# Substitutions in a minibinder against a PadR-domain protein

The target is a Bacillales protein containing the N-terminal domain of a PadR transcription regulator. The site spans a helical surface with exposed tyrosines and neighboring loops, with several lysines and arginines around it.

Target sequence: MSLSLEIFILGILSEGHSHPYEIKKTILKNLSDEENLKIKDGTLYYRFDTLLKKELIQKVEVVREANRPDKTMYAITDKGREVLKEDIYKSFKNFSNIKTVYSSILFLKHVDLQIVMFLVQEAIEKVKKQREQLINESAAEWWESRETEIDYGKKEDYHFVKNHFNEAIDFNLAGLEKFLAFLKQKQ

Starting minibinder, 68 residues: MLESFRERTLEIVRSRPPKDEEVLESMAEYLMDKVMDEAGDKSEDEMIEMVEDAADEMVEDIEEEEDQ

Predicted complex (target, then binder):
């Protein structure tokens, strides 16, 4: 979450001046409720303050509006643009679920797509290996050797959960493959 | 009214754990914007209660981040 939020803040500020509450509203407006409902005000503020102290963003002006509080506006710095790029690459190095990189996908214009494609291919291979390990080690094999501990009436419940888990892995892998194809089209 | 709301919001923010002056102003701006968006027809006193509640929640969130 913290890397994703940092990328959102830096990415939004790379496209124009803004202030913290507007950034929160922008994030909430552009993502599903489940992805953005967990952005706590204090978390956003803590990250914003951290970026300011690291000089990745800076105060640029105060905007006055009728019947609203004055708004201190911020901009990304040159150092912040370098960190944004580094953060995007880092997010792709350590992911297996596409949902964790939505912020990075929205700001791909800041990075080398060839590098991202390489990292996504590595993530696909990692997920394939994890999937193969689950099939070979088989929760079914583990659960079947323990069938005397499982009520026969509950064997169908176990198979439902196992099948759903396998389908979720396959869905994520298909999503990664689609993302790689999307990246290839942008070339 | 807006000047009074601002001054009271700043007092609420200052009464919480010590912070950089730039952070205090920015936090007060944030809380005022948030509360004005959410308040509808509420009085200034009612909005200040919302600011107090939101500020307390922000302190808890910040402490949680610092523990990580």
């Amino acid at each position: 979450m913290s890397l994703s939020l940092e990328i959102f803040i830096l990415g939004i500020l790379s496209e124009g001046h803004s202030h913290p509450y507007e950034i929160k509203k922008t994030i909430l407006k552009n993502l599903s409720d489940e992805e953005n409902l967990k952005i706590k005000d204090g978390t956003l503020y803590y990250r914003f303050d951290t970026l300011l102290k690291k000089e990745l963003i800076q105060k640029v002006e105060v905007v006055r509006e009728a019947n609203r509080p004055d708004k201190t506006m911020y901009a990304i710095t040159d150092k912040g643009r370098e960190v944004l790029k580094e953060d995007i690459y880092k997010s792709f190095k350590n992911f297996s679920n596409i949902k964790t990189v939505y912020s990075s996908i929205l700001f791909l214009k800041h990075v080398d797509l060839q590098i991202v494609m390489f990292l996504v291919q590595e993530a696909i291979e990692k997920v394939k290996k994890q999937r193969e390990q689950l099939i070979n080690e088989s929760a079914a094999e583990w659960w079947e050797s323990r069938e005397t501990e499982i009520d026969y009436g509950k064997k169908e419940d176990y198979h439902f959960v196992k099948n759903h888990f396998n389908e979720a892995i396959d869905f994520n892998l298909a999503g990664l493959e689609k993302f790689l194809a999307f990246l290839k089209q942008k070339q | 009214m807006l000047e009074s709301f601002r001054e009271r919001t700043l007092e609420i923010v200052r009464s919480r754990p010590p912070k950089d002056e730039e952070v205090l102003e920015s936090m007060a701006e944030y809380l005022m914007d948030k509360v004005m968006d959410e308040a509808g027809d509420k009085s200034e006193d009612e909005m200040i209660e919302m600011v107090e509640d939101a500020a307390d929640e922000m302190v808890e969130d910040i402490e949680e981040e610092e523990d990580q």

The binder's second helix lies against target Y21, D41, Y45 and the stretch from R68 to T72. Its third helix covers the target between K40 and R47. All structures and effects here are model predictions, with none tested experimentally. Each round starts from the template, the best design so far.

## Round 1: I62L

Binder I62, in helix 3, rests on target G42 and Y46. Relative to the template, I62L seems to disfavor complex formation in the model. Leucine reaches the same residues, so the contacts do not explain the drop.

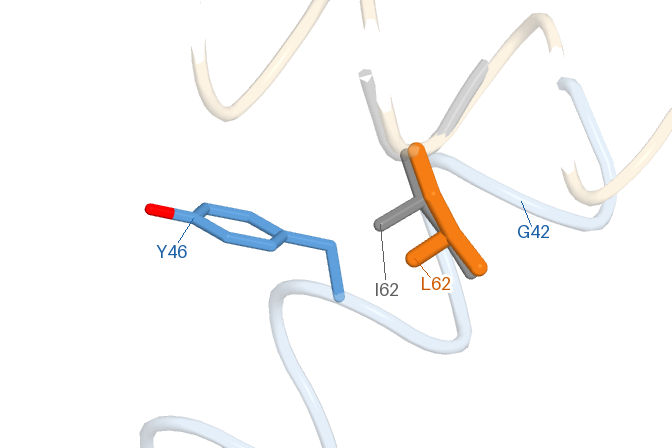
I62L beside target G42 and Y46, with the old side chain gray, the new one orange and target residues blue. Here and below, any dashes link polar atoms that lie close in one sampled model; the text follows the consensus of the predictions, so the two can differ.

## Round 2: D37K and E64Q

In helix 2, D37 hydrogen-bonds to target Y21 and forms salt bridges with target K25 and R68. In helix 3, E64 pairs with target K40. With D37K and E64Q, predicted affinity falls. Q64 still hydrogen-bonds to K40, but K37 loses the aspartate's interactions and brings positive charge near R68. Removing acids from this basic surface is a plausible cost, though neither substitution is isolated.

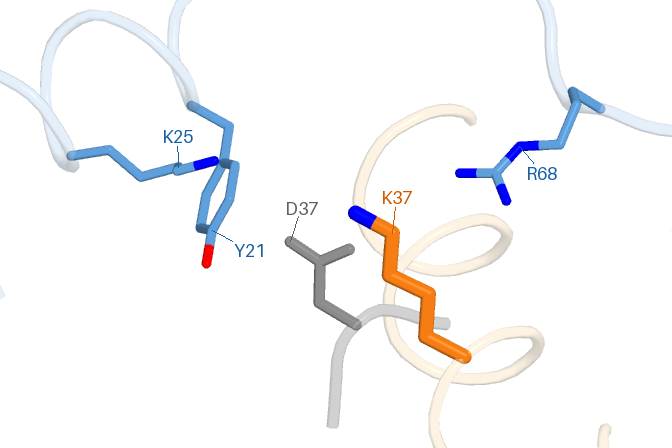
D37K with target Y21, K25 and R68.

## Round 3: V23T and M36F

Both sit in helix 2, V23 against target Y45 and M36 against target R68 and P69. The pair's predicted effect is to strengthen binding, and it enters the template. T23 makes a backbone hydrogen bond to Y45, F36 keeps methionine's partners, and binder L2 also reaches P69. Either substitution could supply the gain, which comes despite binder D37 losing polar bonds to target Y21 and R68.

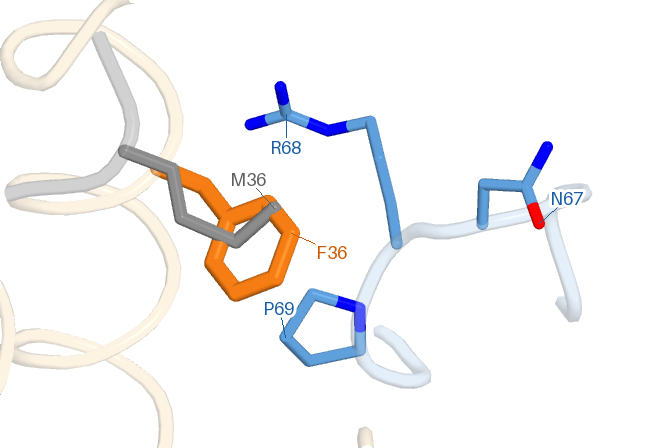
M36F with target N67, R68 and P69.

## Round 4: E66K

E66, late in helix 3, leans on target Y46. In the prediction, the E66K form performs on a par with the template and is not kept. Lysine meets the same ring, suggesting that charge matters little here.

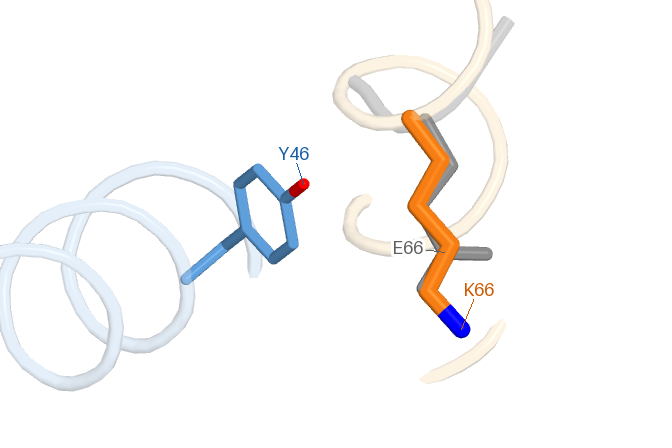
E66K with target Y46.

## Round 5: D33L and D61E

D33 in helix 2 touches target Y21 and pairs with target R68. D61 in helix 3 contacts target K40 and G42, hydrogen-bonding to the glycine's backbone. By the model, the double substitution probably binds better, and it becomes the template.

L33 settles against target H19, P69 and K71, while E61 preserves the aspartate's contacts. Binder E29 gains a hydrogen bond to H19 and packing against target D70 and K71. Nonpolar packing at position 33 may be worth more than the salt bridge, but D61E could also contribute.

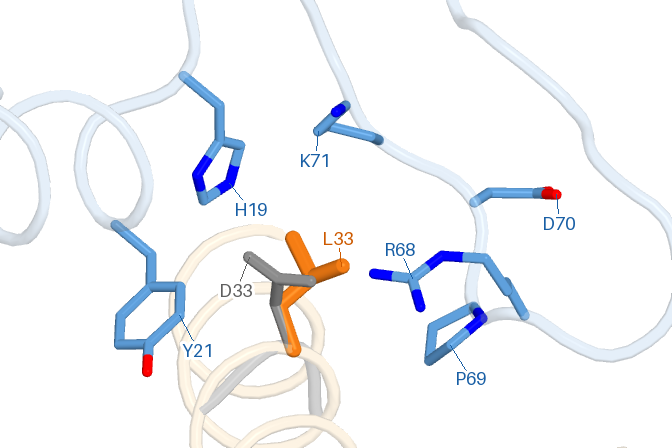
D33L with target H19, Y21 and R68 through K71.

## Round 6: E65A

E65 in helix 3 hydrogen-bonds to target T43, touches target Y46 and pairs with target R47. Once E65A is introduced, predicted binding is neither tighter nor weaker, and the template keeps E65. Alanine retains only Y46, while binder E61 gains a bond to the backbone of target D41. The lost polar contacts appear dispensable or compensated.

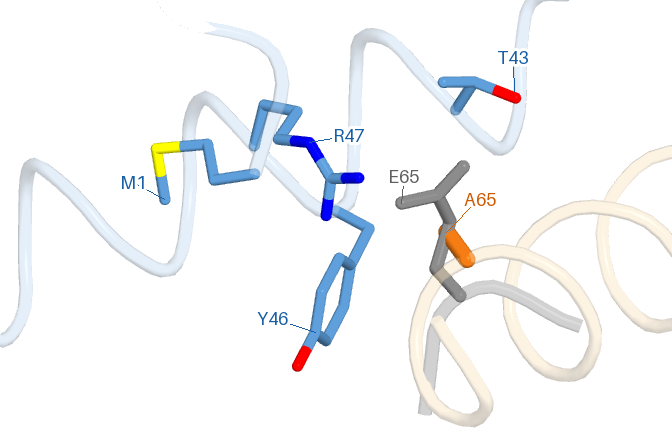
E65A with target T43, Y46 and R47.

## Round 7: L33M

Binder L33 lies among target H19, P69 and K71. L33M seems to leave modelled complex formation unaffected, so leucine stays. Methionine trades P69 for target Y21, suggesting that this patch accepts either medium-sized nonpolar chain.

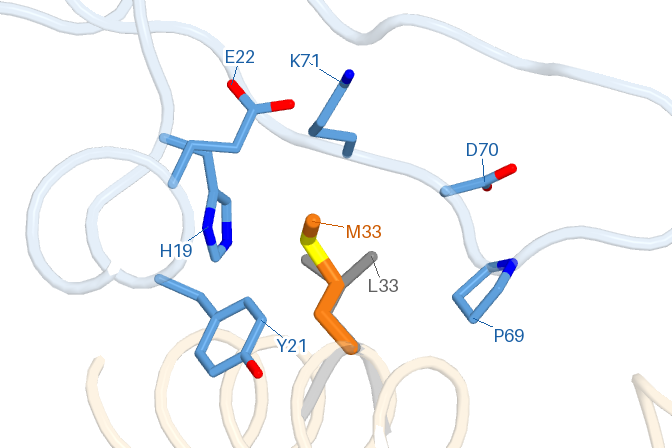
L33M with target H19, Y21, P69 and K71.

## Round 8: E29R and F36L

E29 in helix 2 hydrogen-bonds to target H19 and to both the side chain and backbone of target T72. Binder F36 covers target N67 through P69. With E29R and F36L, computed affinity falls sharply. R29 only grazes the target, and L36 retains just P69. Arginine cannot replace glutamate as a hydrogen-bond acceptor, a likely cost alongside the reduced loop packing.

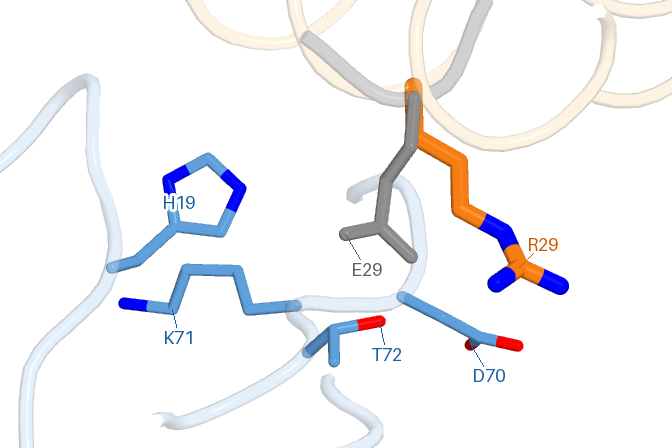
E29R with target H19, D70, K71 and T72.

## Round 9: S26G

S26 in helix 2 hydrogen-bonds to target Y45. What S26G does to predicted binding is strengthen it, and it is carried forward. Glycine hardly meets Y45, but binder D20 now pairs with target K53, and binder T23 hydrogen-bonds to target D49 and K53. Removing the side chain may let this end of the helix seat better, outweighing glycine's usual cost to helix stability.

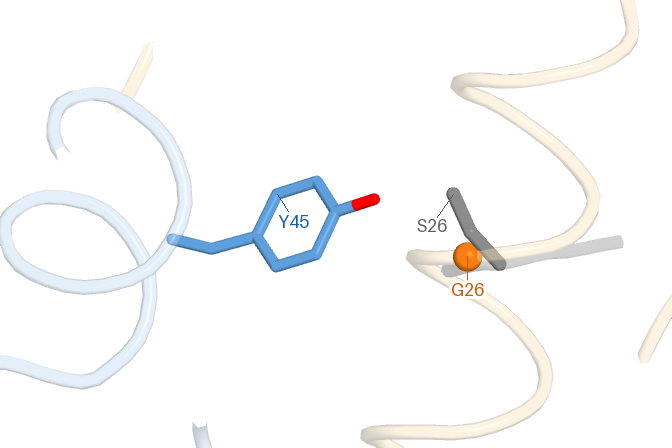
S26G with target Y45.

## Round 10: G26N and E61I

Binder G26 skims target Y45, while binder E61 contacts target K40 and bonds to the backbone of target G42. The substituted form is predicted to perform worse than the template. N26 adds little contact, I61 reaches target T43 but loses the backbone bond, and the links to target D49 and K53 disappear. Added bulk at 26, the missing acceptor at 61, or both may be responsible.

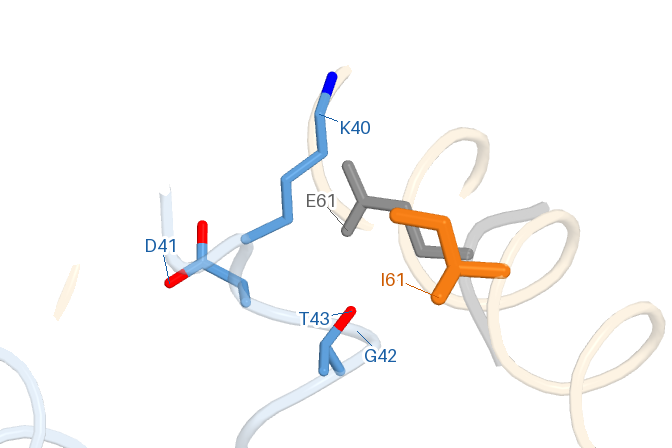
E61I with target K40 through T43.

## Round 11: E29R and M58L

Binder E29 bonds to target H19 and T72, and M58 in helix 3 rests on target Y45. According to the model, this variant probably binds far worse than the template. R29 shifts to target V62, near the like charge of target R64, and L58 contacts target D41 instead of Y45. The links to target D49 and K53 also go. Losing the glutamate's bonds is a likely cause, with the share of M58L unresolved.

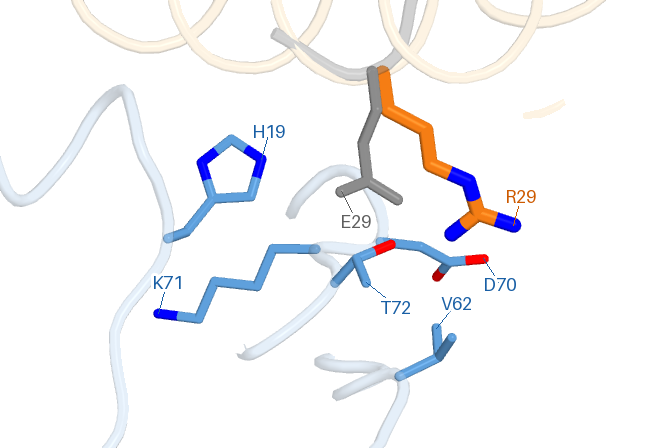
E29R with target H19, V62 and D70 through T72.

## Round 12: K34W

K34 in helix 2 touches target Y21 and forms a salt bridge with target D41, though it lies near target K24. Once K34W is introduced, the design becomes a weaker predicted binder. Tryptophan keeps only Y21, and binder Y30 loses contact with target Y45. The salt bridge seems to matter more than relief from the nearby positive charge.

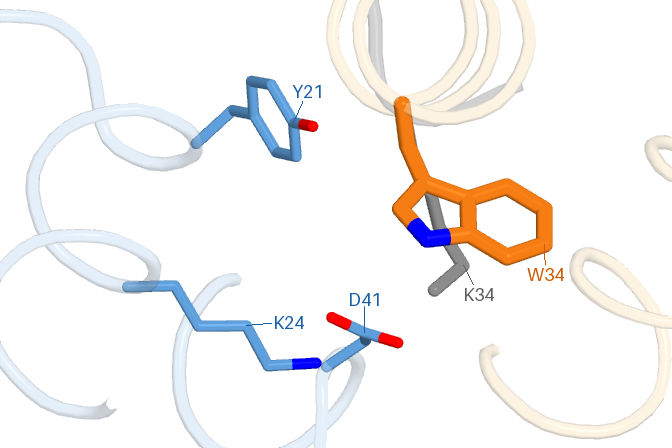
K34W with target Y21, K24 and D41.

## Round 13: M27E

M27 in helix 2 meets target Y45 through packing and a backbone hydrogen bond. M27E appears to disfavor the modelled complex. Both interactions persist, so the contacts offer no clear explanation. Partly burying a charge beside the ring may be costly.

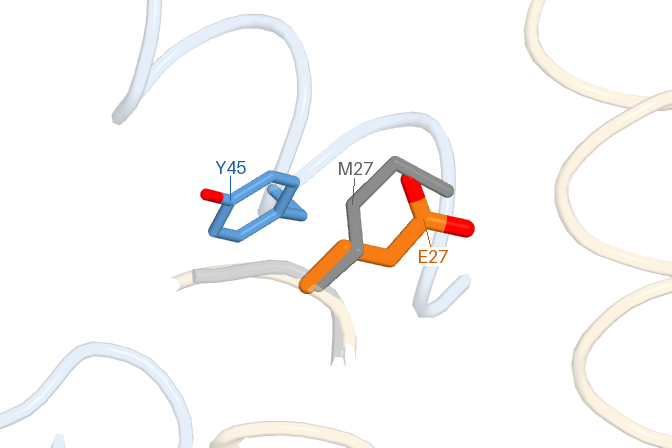
M27E with target Y45.

## Round 14: E61M

Binder E61 lies against target K40 and G42, bonding to the latter's backbone. With E61M, expected affinity falls. Methionine preserves the packing but loses the hydrogen bond, which points to the carboxylate as the useful feature.

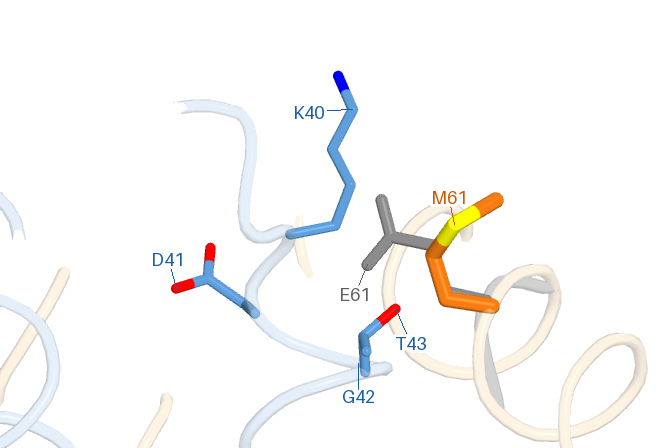
E61M with target K40 through T43.

## Round 15: D20R and L33Y

D20, in a binder loop, pairs with target K53, and binder L33 contacts target H19, Y21, P69 and K71. The computed effect of the pair is to weaken binding greatly. Y33 gains hydrogen bonds to target E22 and K71, but R20 finds no stable partner and binder T23 loses its bonds to target D49 and K53. Charge reversal near K53 may undo that network, and the larger ring at 33 may add strain.

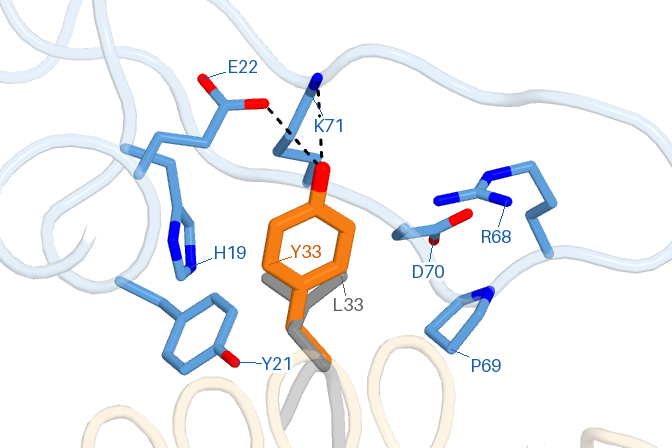
L33Y with target H19, Y21, E22, P69 and K71.

## Round 16: E29R and E61W

Binder E29 bonds to target H19 and T72, and binder E61 to the backbone of target G42. In the model, this form performs far worse than the template. R29 keeps only a bond to T72, W61 packs without the backbone bond, and binder T23 loses its bonds to target D49 and K53. Removing either carboxylate could contribute.

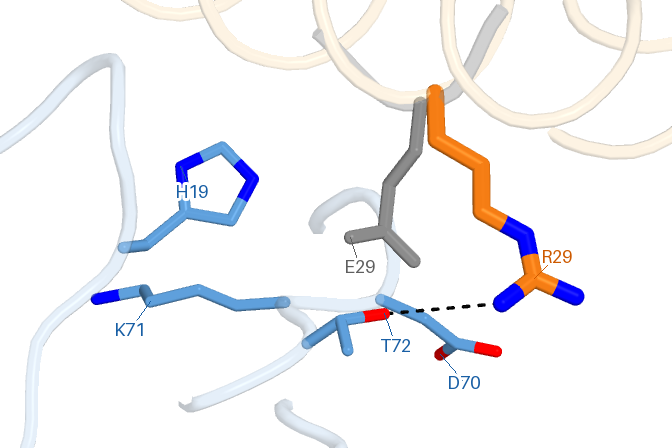
E29R with target H19 and D70 through T72.

## Round 17: M58Y

Binder M58 rests on target Y45. M58Y is predicted to bind far worse than the template. Tyrosine keeps Y45 and adds target D41 and G42, but binder Y30 loses its own contact with Y45. The rigid ring may crowd this region, although the contacts alone do not account for so large a drop.

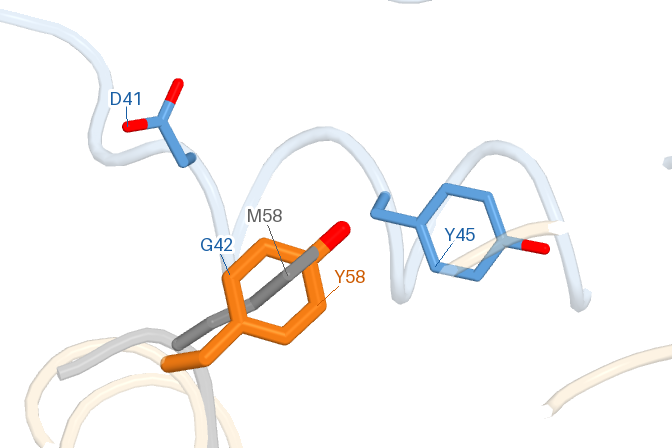
M58Y with target D41, G42 and Y45.

## The resulting design

The best design is the round 9 template, carrying V23T, S26G, D33L, M36F and D61E. It is predicted to bind far better than the starting design, with a confidently modelled interface.

Final sequence: MLESFRERTLEIVRSRPPKDEETLEGMAEYLMLKVFDEAGDKSEDEMIEMVEDAADEMVEEIEEEEDQ

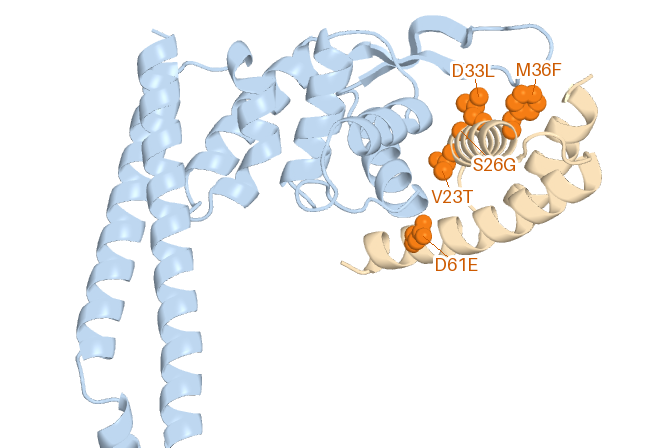
The final complex, with the target pale blue, the binder pale orange and side chains that differ from the start as orange spheres.

## What this target wants

The predictions favor binder acids with specific partners: E29 at target H19 and T72, E61 at the backbone of target G42, D20 at target K53, and D37 at target K25. Of these, only position 61 is probed alone. Binder K34 supplies the complementary charge for target D41.

For packing, they favor leucine or methionine at binder position 33, methionines at 27 and 58 against target Y45, and isoleucine at 62. Glycine is preferred at 26, while T23 and F36 are supported as a pair. Binder Y30 sits centrally, on target Y21, D41 and Y45, but is never varied. Positions 65 and 66 tolerate the substitutions tried.

The predictions disfavor glutamate at binder position 27, tryptophan at 34, tyrosine at 58 and nonpolar replacements at 61. Paired substitutions also argue against positive charge at 20, 37 and especially 29, where every arginine variant fares far worse.